Shaping a minibinder against a bacterial pleckstrin homology domain

The surface this binder covers, on a pleckstrin homology domain-containing protein from Cyanophyceae, combines short helices, strands and loops. It offers aromatic rings, positively charged arginines and exposed backbone. All structures and binding outcomes here are computed predictions, and none has been measured.

Target sequence: MNLTLTADTFSVELEPMERFWAFHLGARIDIPRAHIQSVSSTMPPLSWRVLRAPGTGLPWLVAGTFYTELGREFWYITQRDRVLTLDLTSQDYYKRLILTVEDPSAWIAQLQPLL

Starting binder sequence: DREEERRGYFLIYLSLEDLEDQLRAAARGSDSPAVRAAYYGMISFIEELKEKIREFLEVDDDDEELEELEEDIEEFLDELEVAKIALFLFLMSQ

The predicted pose of the binder on its target:
């Protein structure tokens, strides 16, 4: 998974196996930087629904498109203690992204001042 | 609890609608008849699963009928996991 930040855009690029596990046919999720409402390391509670939704719901991998009270979300979680959580606008296709990344604290430090 | 189960299946139904939309978009973007047929096969399966979930959500107080529908839905969900693997292996071979 490659995360990039430009002046205008935050981008998530999925490797082929990540698209497979998430059952996500698109390779790329692009978010206007101004649409990021908050950033954190908050992990949501997991329910039986994630095990049966389209995508993958294993103890070591929760990946796919999920619906919650916030609406449509994209999750790719391989380490529950190393997540980057992005809350987006109501206009965005995904209302929240939850992604295991190498250094969530570094991303939070980089993104937080721009909110 | 039946309310929590209904809510869970409703949220799965919404995820299936998103998946179907992605599959239709991918089919429209493909020039290969074999690839389009694979996408439409998956779409047809998802529509059957969505119908079974709708039936479950419409039944009020018949525990036997709800149990039968639940068994069918869970079998369809298991088959969907197999079909997902088969589709991606096919696509990677193209």
């Amino acid at each position: 998974m490659n995360l990039t930040l430009t002046a205008d855009t935050f981008s998530v690029e999925l490797e082929p196996m990540e698209r497979f596990w998430a059952f996500h046919l698109g390779a790329r999720i692009d978010i206007p930087r101004a649409h990021i409402q908050s950033v954190s390391s908050t992990m949501p509670p997991l329910s039986w629904r994630v095990l049966r939704a389209p995508g993958t719901g294993l103890p070591w991998l929760v990946a796919g498109t999920f619906y919650t009270e916030l609406g449509r979300e994209f999750w790719y979680i391989t380490q529950r203690d190393r997540v980057l959580t992005l809350d987006l606008t109501s206009q965005d296709y995904y209302k929240r992204l939850i992604l295991t990344v190498e250094d969530p604290s570094a991303w939070i430090a980089q993104l937080q001042p721009l909110l | 609890d039946r309310e929590e189960e209904r809510r869970g299946y409703f949220l799965i139904y919404l995820s299936l609608e998103d998946l179907e939309d992605q599959l239709r978009a991918a089919a429209r973007g493909s020039d290969s008849p074999a690839v389009r047929a694979a996408y439409y096969g998956m779409i047809s399966f998802i529509e059957e699963l969505k119908e079974k979930i709708r039936e479950f959500l419409e039944v009020d107080d018949d525990d036997e009928e709800l149990e039968e529908l639940e068994e069918d839905i869970e079998e369809f969900l298991d088959e969907l996991e197999v079909a997902k693997i088969a589709l991606f292996l096919f696509l990677m071979s193209q």

The binder has three helices and initially meets the target with the first and third. Every substitution is in the binder, and each trial is compared with the parent, the best design so far.

What does p.Leu87Phe do in helix 3? The variant is predicted to bind more weakly. Leu87 only grazes target Phe23, and with phenylalanine the complex cannot be modelled reliably. The rigid ring may fit this edge poorly, though no contacts are available to confirm it.

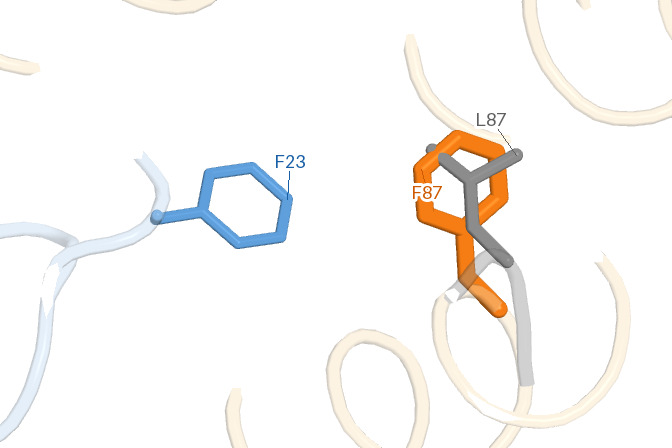
Position 87 in p.Leu87Phe near target Phe23, with the old side chain gray, the new one orange and target residues blue, as in all close-ups. The close-ups each come from a single predicted structure, whose polar contacts are dashed; a bond that most other predictions lack is treated as absent in the text.

How does p.Asp18Tyr fare in helix 1? Predicted affinity rises, and this becomes the parent. Tyrosine still lies against target Thr65 and Tyr67 but gives up aspartate's salt bridge to target Arg72 and hydrogen bond to target Tyr93. The binder shifts, losing contact with target Leu25, while its Glu5 pairs with target Arg49 and its Ser15 bonds to the backbone of target Tyr67. The benefit may come from this repositioning.

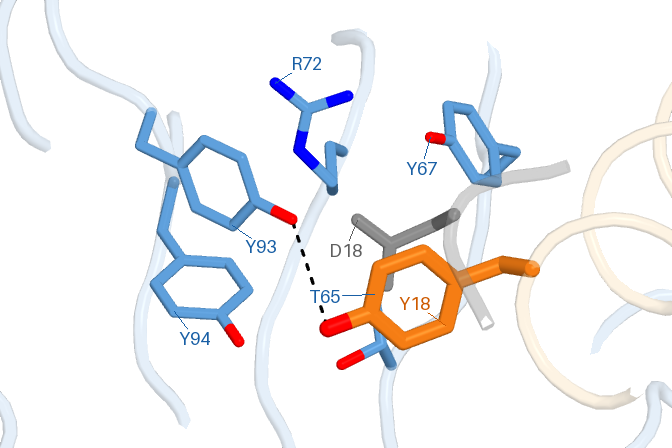
p.Asp18Tyr beside target Thr65, Tyr67, Arg72 and Tyr93.

What follows from p.Tyr9Lys + p.Glu70Ala + p.Leu87Ser? Predicted affinity falls sharply, and no dependable binding arrangement emerges. In the parent, binder Tyr9 rests against target Arg49, binder Glu70 forms a salt bridge with it, and binder Leu87 brushes target Phe20. Removing a negative charge and adding a positive one near arginine is plausibly unfavorable, but the three effects cannot be separated.

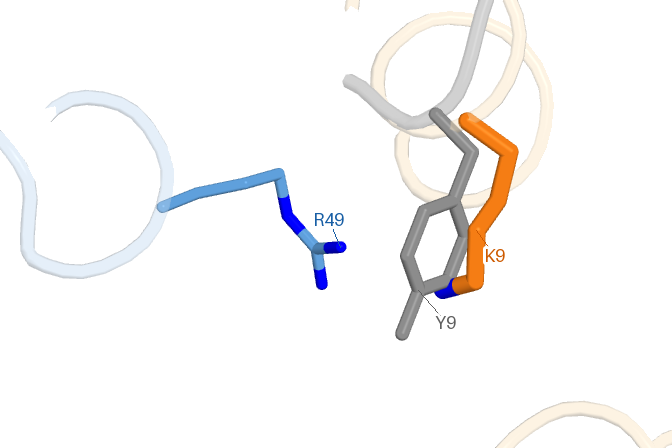
The p.Tyr9Lys substitution beside target Arg49.

What happens with p.Ser15Leu, midway along helix 1? It is expected to reduce affinity greatly. Ser15 touches target Pro54 and hydrogen-bonds to the backbone of target Tyr67, whereas the variant has no trustworthy placement. Leucine cannot make that side-chain bond and may also crowd the site.

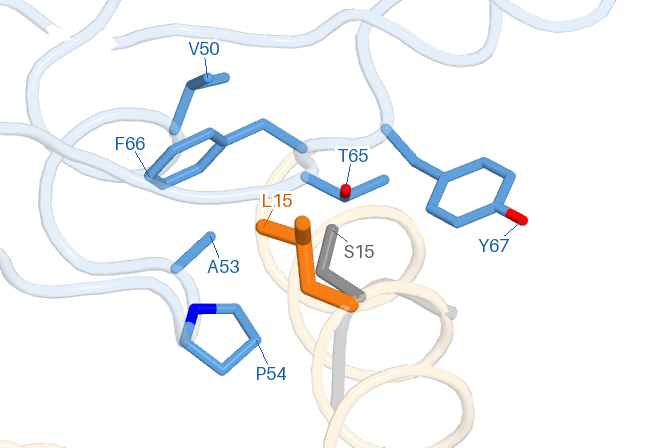
p.Ser15Leu, overlaid on the parent's pose, near target Pro54, Thr65 and Tyr67.

And what about p.Ser15Ala? This is predicted to impair binding, less severely than leucine, and the placement is again uncertain. Alanine is essentially serine without its hydroxyl, so bulk cannot be the whole problem. Together the two variants suggest that both the hydrogen bond and small size matter.

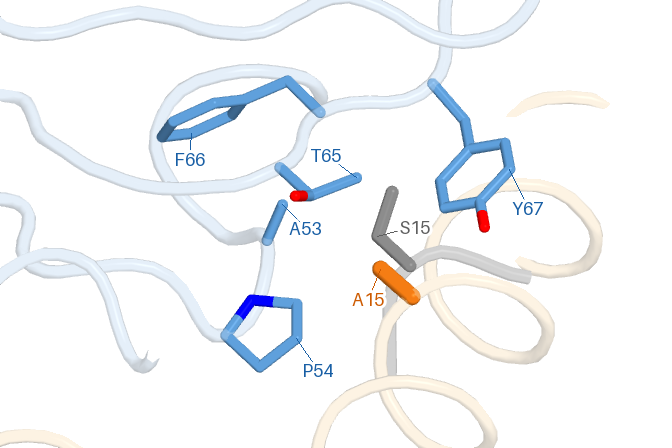
p.Ser15Ala near target Pro54, Thr65 and Tyr67.

What does p.Tyr9Lys do alone? Predicted affinity falls. A ring lying against target Arg49 gives way to a positive charge close to it, so repulsion is a likely cause. The decline is smaller than with the earlier triple substitution, suggesting that the changes at binder positions 70 and 87, one or both, added to that loss.

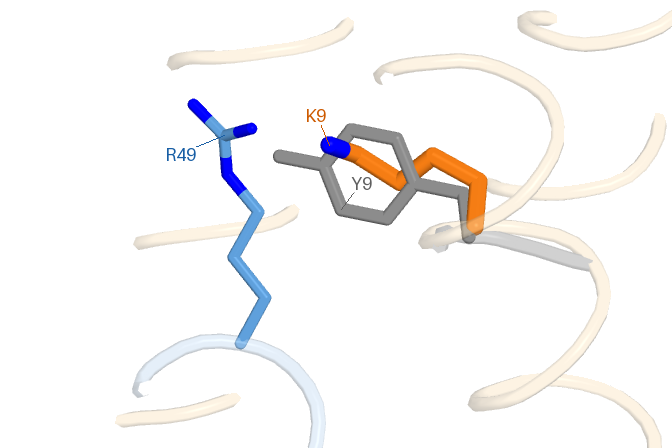
p.Tyr9Lys next to target Arg49.

How does the binder respond to p.Leu11Trp + p.Ser15Met + p.Phe88Leu? It is predicted to bind much more weakly, with no reliable model of the complex. In the parent, binder Leu11 meets target Tyr67 and Thr68, and binder Phe88 covers target Met17, Phe20 and Trp21. Losing the Ser15 hydroxyl fits the earlier results, although the larger ring at 11 and the lost ring at 88 could also contribute.

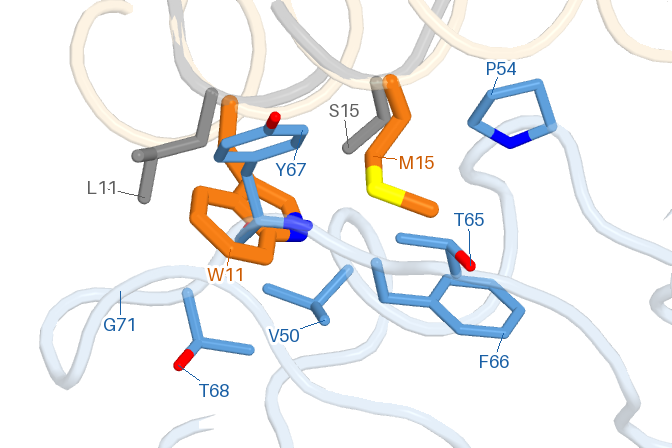
p.Ser15Met and p.Leu11Trp, overlaid on the parent's pose, near target Pro54, Tyr67 and Thr68.

What comes of p.Gly8Asp + p.Leu11Tyr + p.Glu81Asp? Predicted affinity rises markedly, and all three pass into the new parent. Gly8 had no consistent partner, but aspartate forms a salt bridge with target Arg49, hydrogen-bonds to target Ser47 and touches target Val50. Binder Tyr11 keeps leucine's contacts and extends to target Glu69. In helix 3, Asp81 loses glutamate's bond to the backbone of target Gly57 and only skims that loop, while Lys84 gains a bond to the backbone of target Trp21 and loses one to target Pro54. The new charge pair is an attractive explanation, but it is not tested alone.

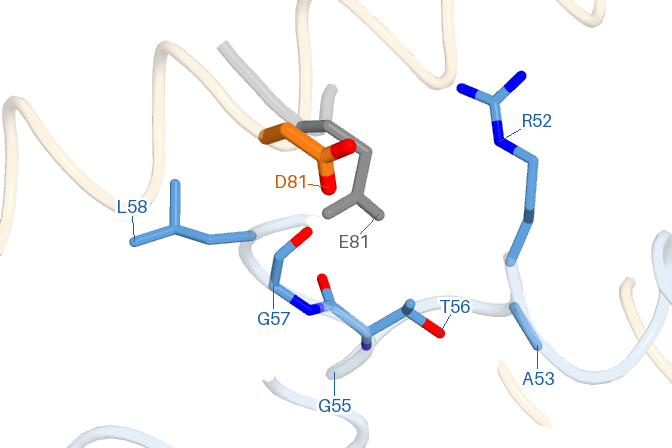
The p.Glu81Asp substitution beside target Gly55, Thr56 and Gly57.

Where does p.Tyr18Asp + p.Leu23Ala + p.Glu47Gln lead? The variant is predicted to bind more tightly and takes over as parent. The restored Asp18 hydrogen-bonds to target Tyr67, giving up tyrosine's contacts with target Arg72 and Tyr93. Binder Ala23 has less contact with target Phe23 than leucine had, and position 47, in helix 2, has no lasting partner before or after. Binder Tyr11 now bonds to the backbone of target Glu69, and Ser15 switches to that of target Thr65. No single substitution can be credited, but the best residue at 18 may depend on its surroundings.

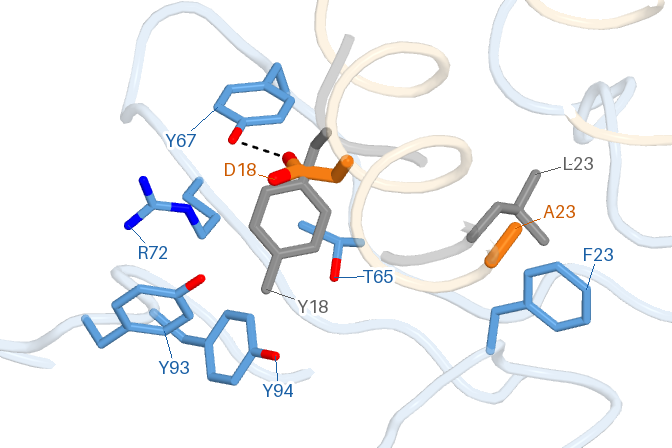
p.Tyr18Asp and p.Leu23Ala with target Phe23, Thr65, Tyr67 and Arg72.

What is the effect of p.Asp81Gln? It is expected to reduce affinity. In this parent, Asp81 hydrogen-bonds to the backbone of target Gly55 and Gly57. Glutamine still touches Gly57 but makes neither bond. A short carboxylate, well suited to accepting bonds from backbone amides, seems to match the loop better in this pose.

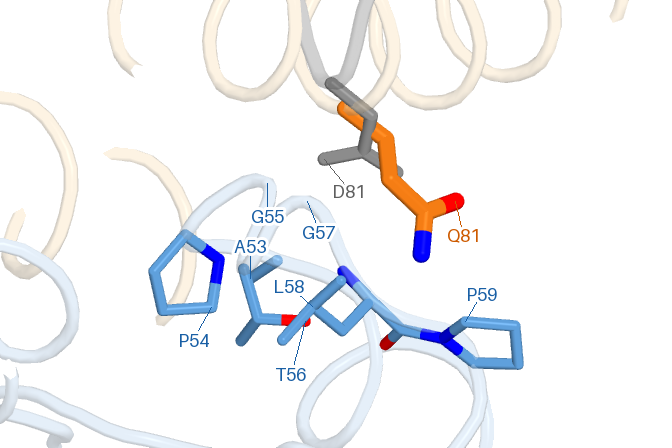
p.Asp81Gln against target Gly55, Thr56 and Gly57.

How does p.Ala25Gly + p.Leu80Tyr + p.Lys84Ala turn out? It is predicted to impair binding severely. Binder Lys84 reaches across target Phe20, Trp21, Phe23, Thr56 and Gly57 and bonds to the backbone of target Trp21 and Gly55; alanine retains only the Gly57 contact. Binder Gly25 lets go of target Leu25, and Tyr80 meets target Pro54 instead of Gly55. Losing lysine's long chain and bonding tip is a likely contributor, though not an isolated one.

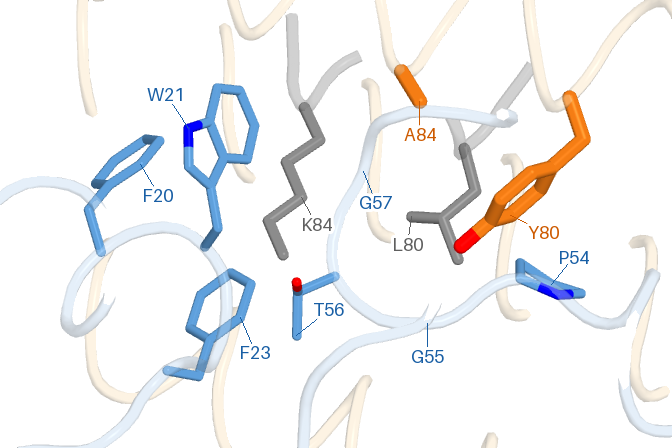
p.Lys84Ala and p.Leu80Tyr near target Trp21, Phe23, Pro54 and Gly55.

What does p.Ile85Val bring? Predicted affinity is essentially unchanged, and the parent stays. Both branched, nonpolar side chains touch target Gly57, so isoleucine's extra carbon appears to add little.

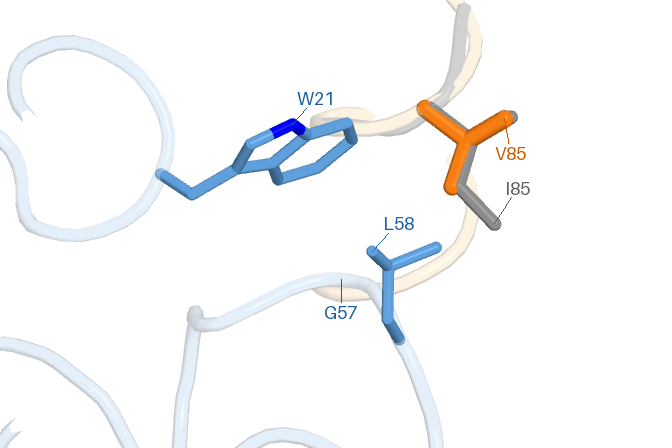
p.Ile85Val near target Trp21, Gly57 and Leu58.

What results from p.Glu5Asp + p.Ala23Arg + p.Leu77Gln? The variant is predicted to bind far more weakly. Yet binder Asp5 keeps the salt bridge to target Arg49, Arg23 lies against target Phe23, and Gln77 retains leucine's neighbors, target Arg52 and Pro54. Elsewhere, binder Tyr11 and Asp18 lose hydrogen bonds and Ser15 changes partner. A polar amide may suit the proline surface poorly, but the contacts do not clearly explain so large a fall.

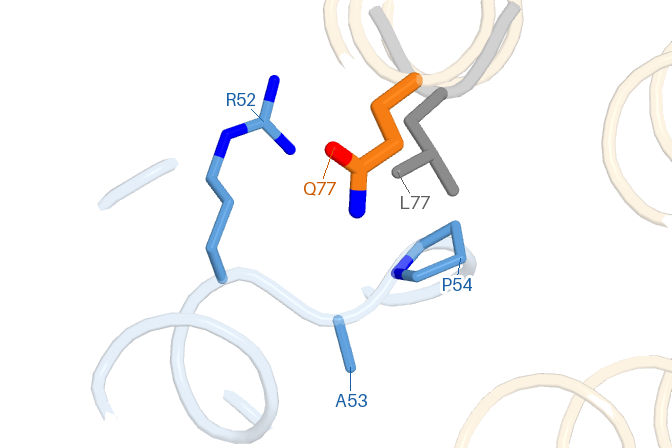
The p.Leu77Gln substitution beside target Arg52, Ala53 and Pro54.

How does p.Gln22Leu play out, farther along helix 1? Predicted affinity falls. Leucine keeps glutamine's contact with target Phe23 and adds one with target Leu25. The contacts leave this result unexplained, showing that extra hydrophobic contact does not guarantee a better prediction.

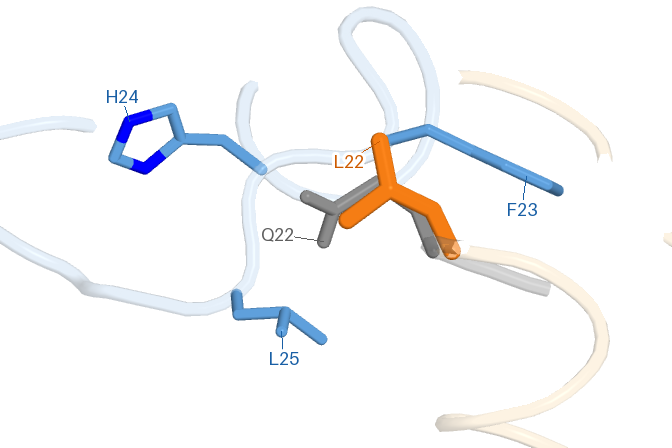
p.Gln22Leu near target Phe23, His24 and Leu25.

What happens with p.Tyr11Phe + p.Tyr39Met + p.Phe88Ile? The combination is expected to reduce affinity substantially. Binder Phe11 stays against target Tyr67 and Thr68 but lacks the hydroxyl to bond to the backbone of target Glu69. In helix 2, Met39 loses tyrosine's faint contact with target Phe20 and Phe23. Binder Ile88 still meets target Phe20 and Trp21 but no longer reaches Met17. Binder Asp81 also loses its bond to target Gly55, so several losses may add up.

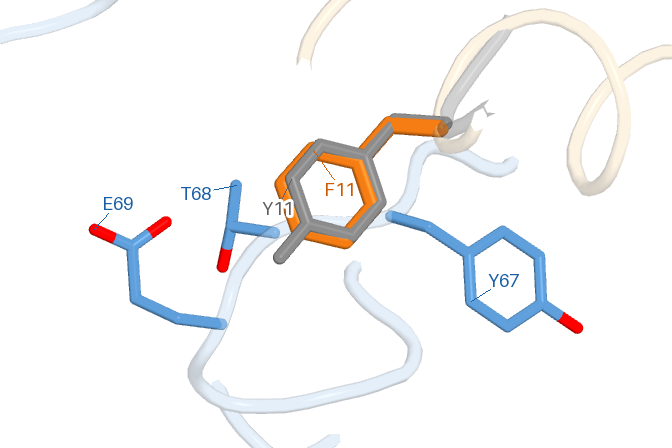
The p.Tyr11Phe substitution beside target Tyr67, Thr68 and Glu69.

What is the outcome of p.Asp8Glu + p.Asp81Glu + p.Lys84Leu? Predicted affinity falls steeply. Binder Glu8 preserves the links to target Ser47 and Arg49. However, Glu81 makes neither of aspartate's backbone bonds, and Leu84 touches only target Phe23, forfeiting both of lysine's. Binder Glu74 also loses its salt bridge to target Arg52. The damage probably centers on helix 3, consistent with the earlier changes at 81 and 84.

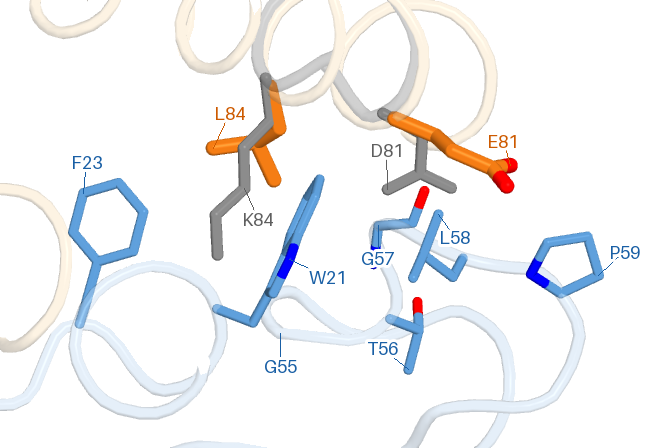
p.Lys84Leu and p.Asp81Glu near target Trp21, Phe23, Gly55 and Gly57.

The best design overall is the parent carrying p.Gly8Asp + p.Leu11Tyr + p.Leu23Ala + p.Glu47Gln + p.Glu81Asp, with position 18 back to its original aspartate. Its interface is modelled with confidence, and it is predicted to bind much more tightly than the starting binder.

Final binder sequence: DREEERRDYFYIYLSLEDLEDQARAAARGSDSPAVRAAYYGMISFIQELKEKIREFLEVDDDDEELEELEEDIEEFLDELDVAKIALFLFLMSQ

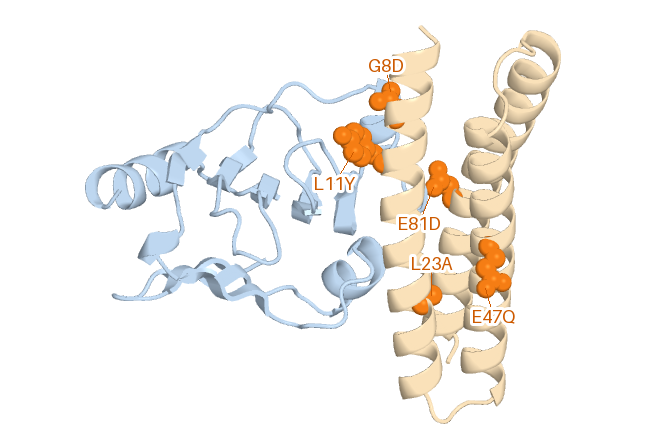
The whole final complex, with the target pale blue, the binder pale orange and side chains that differ from the start as orange spheres.

What does this target want from a binder? The predictions favor acidic side chains around its arginines: binder Glu5 and Asp8, with Tyr9 alongside, at target Arg49, and binder Glu74 and Asp78 at target Arg52. They favor hydrogen bonds to exposed target backbone, from a small hydroxyl at binder position 15, tyrosine at 11, aspartate at 81 and lysine at 84. Nonpolar contact comes from binder Leu77 at target Pro54, and from Leu87 and Phe88 at the patch around target Phe20. Support for positions 8, 11, 77, 84 and 88 rests on combined substitutions, and 74 and 78 are untested. Position 85 tolerates valine, while 18 appears to depend on context. The predictions argue against positive charge near target Arg49, replacing binder Ser15, lengthening Asp81, and introducing leucine at 22 or phenylalanine at 87.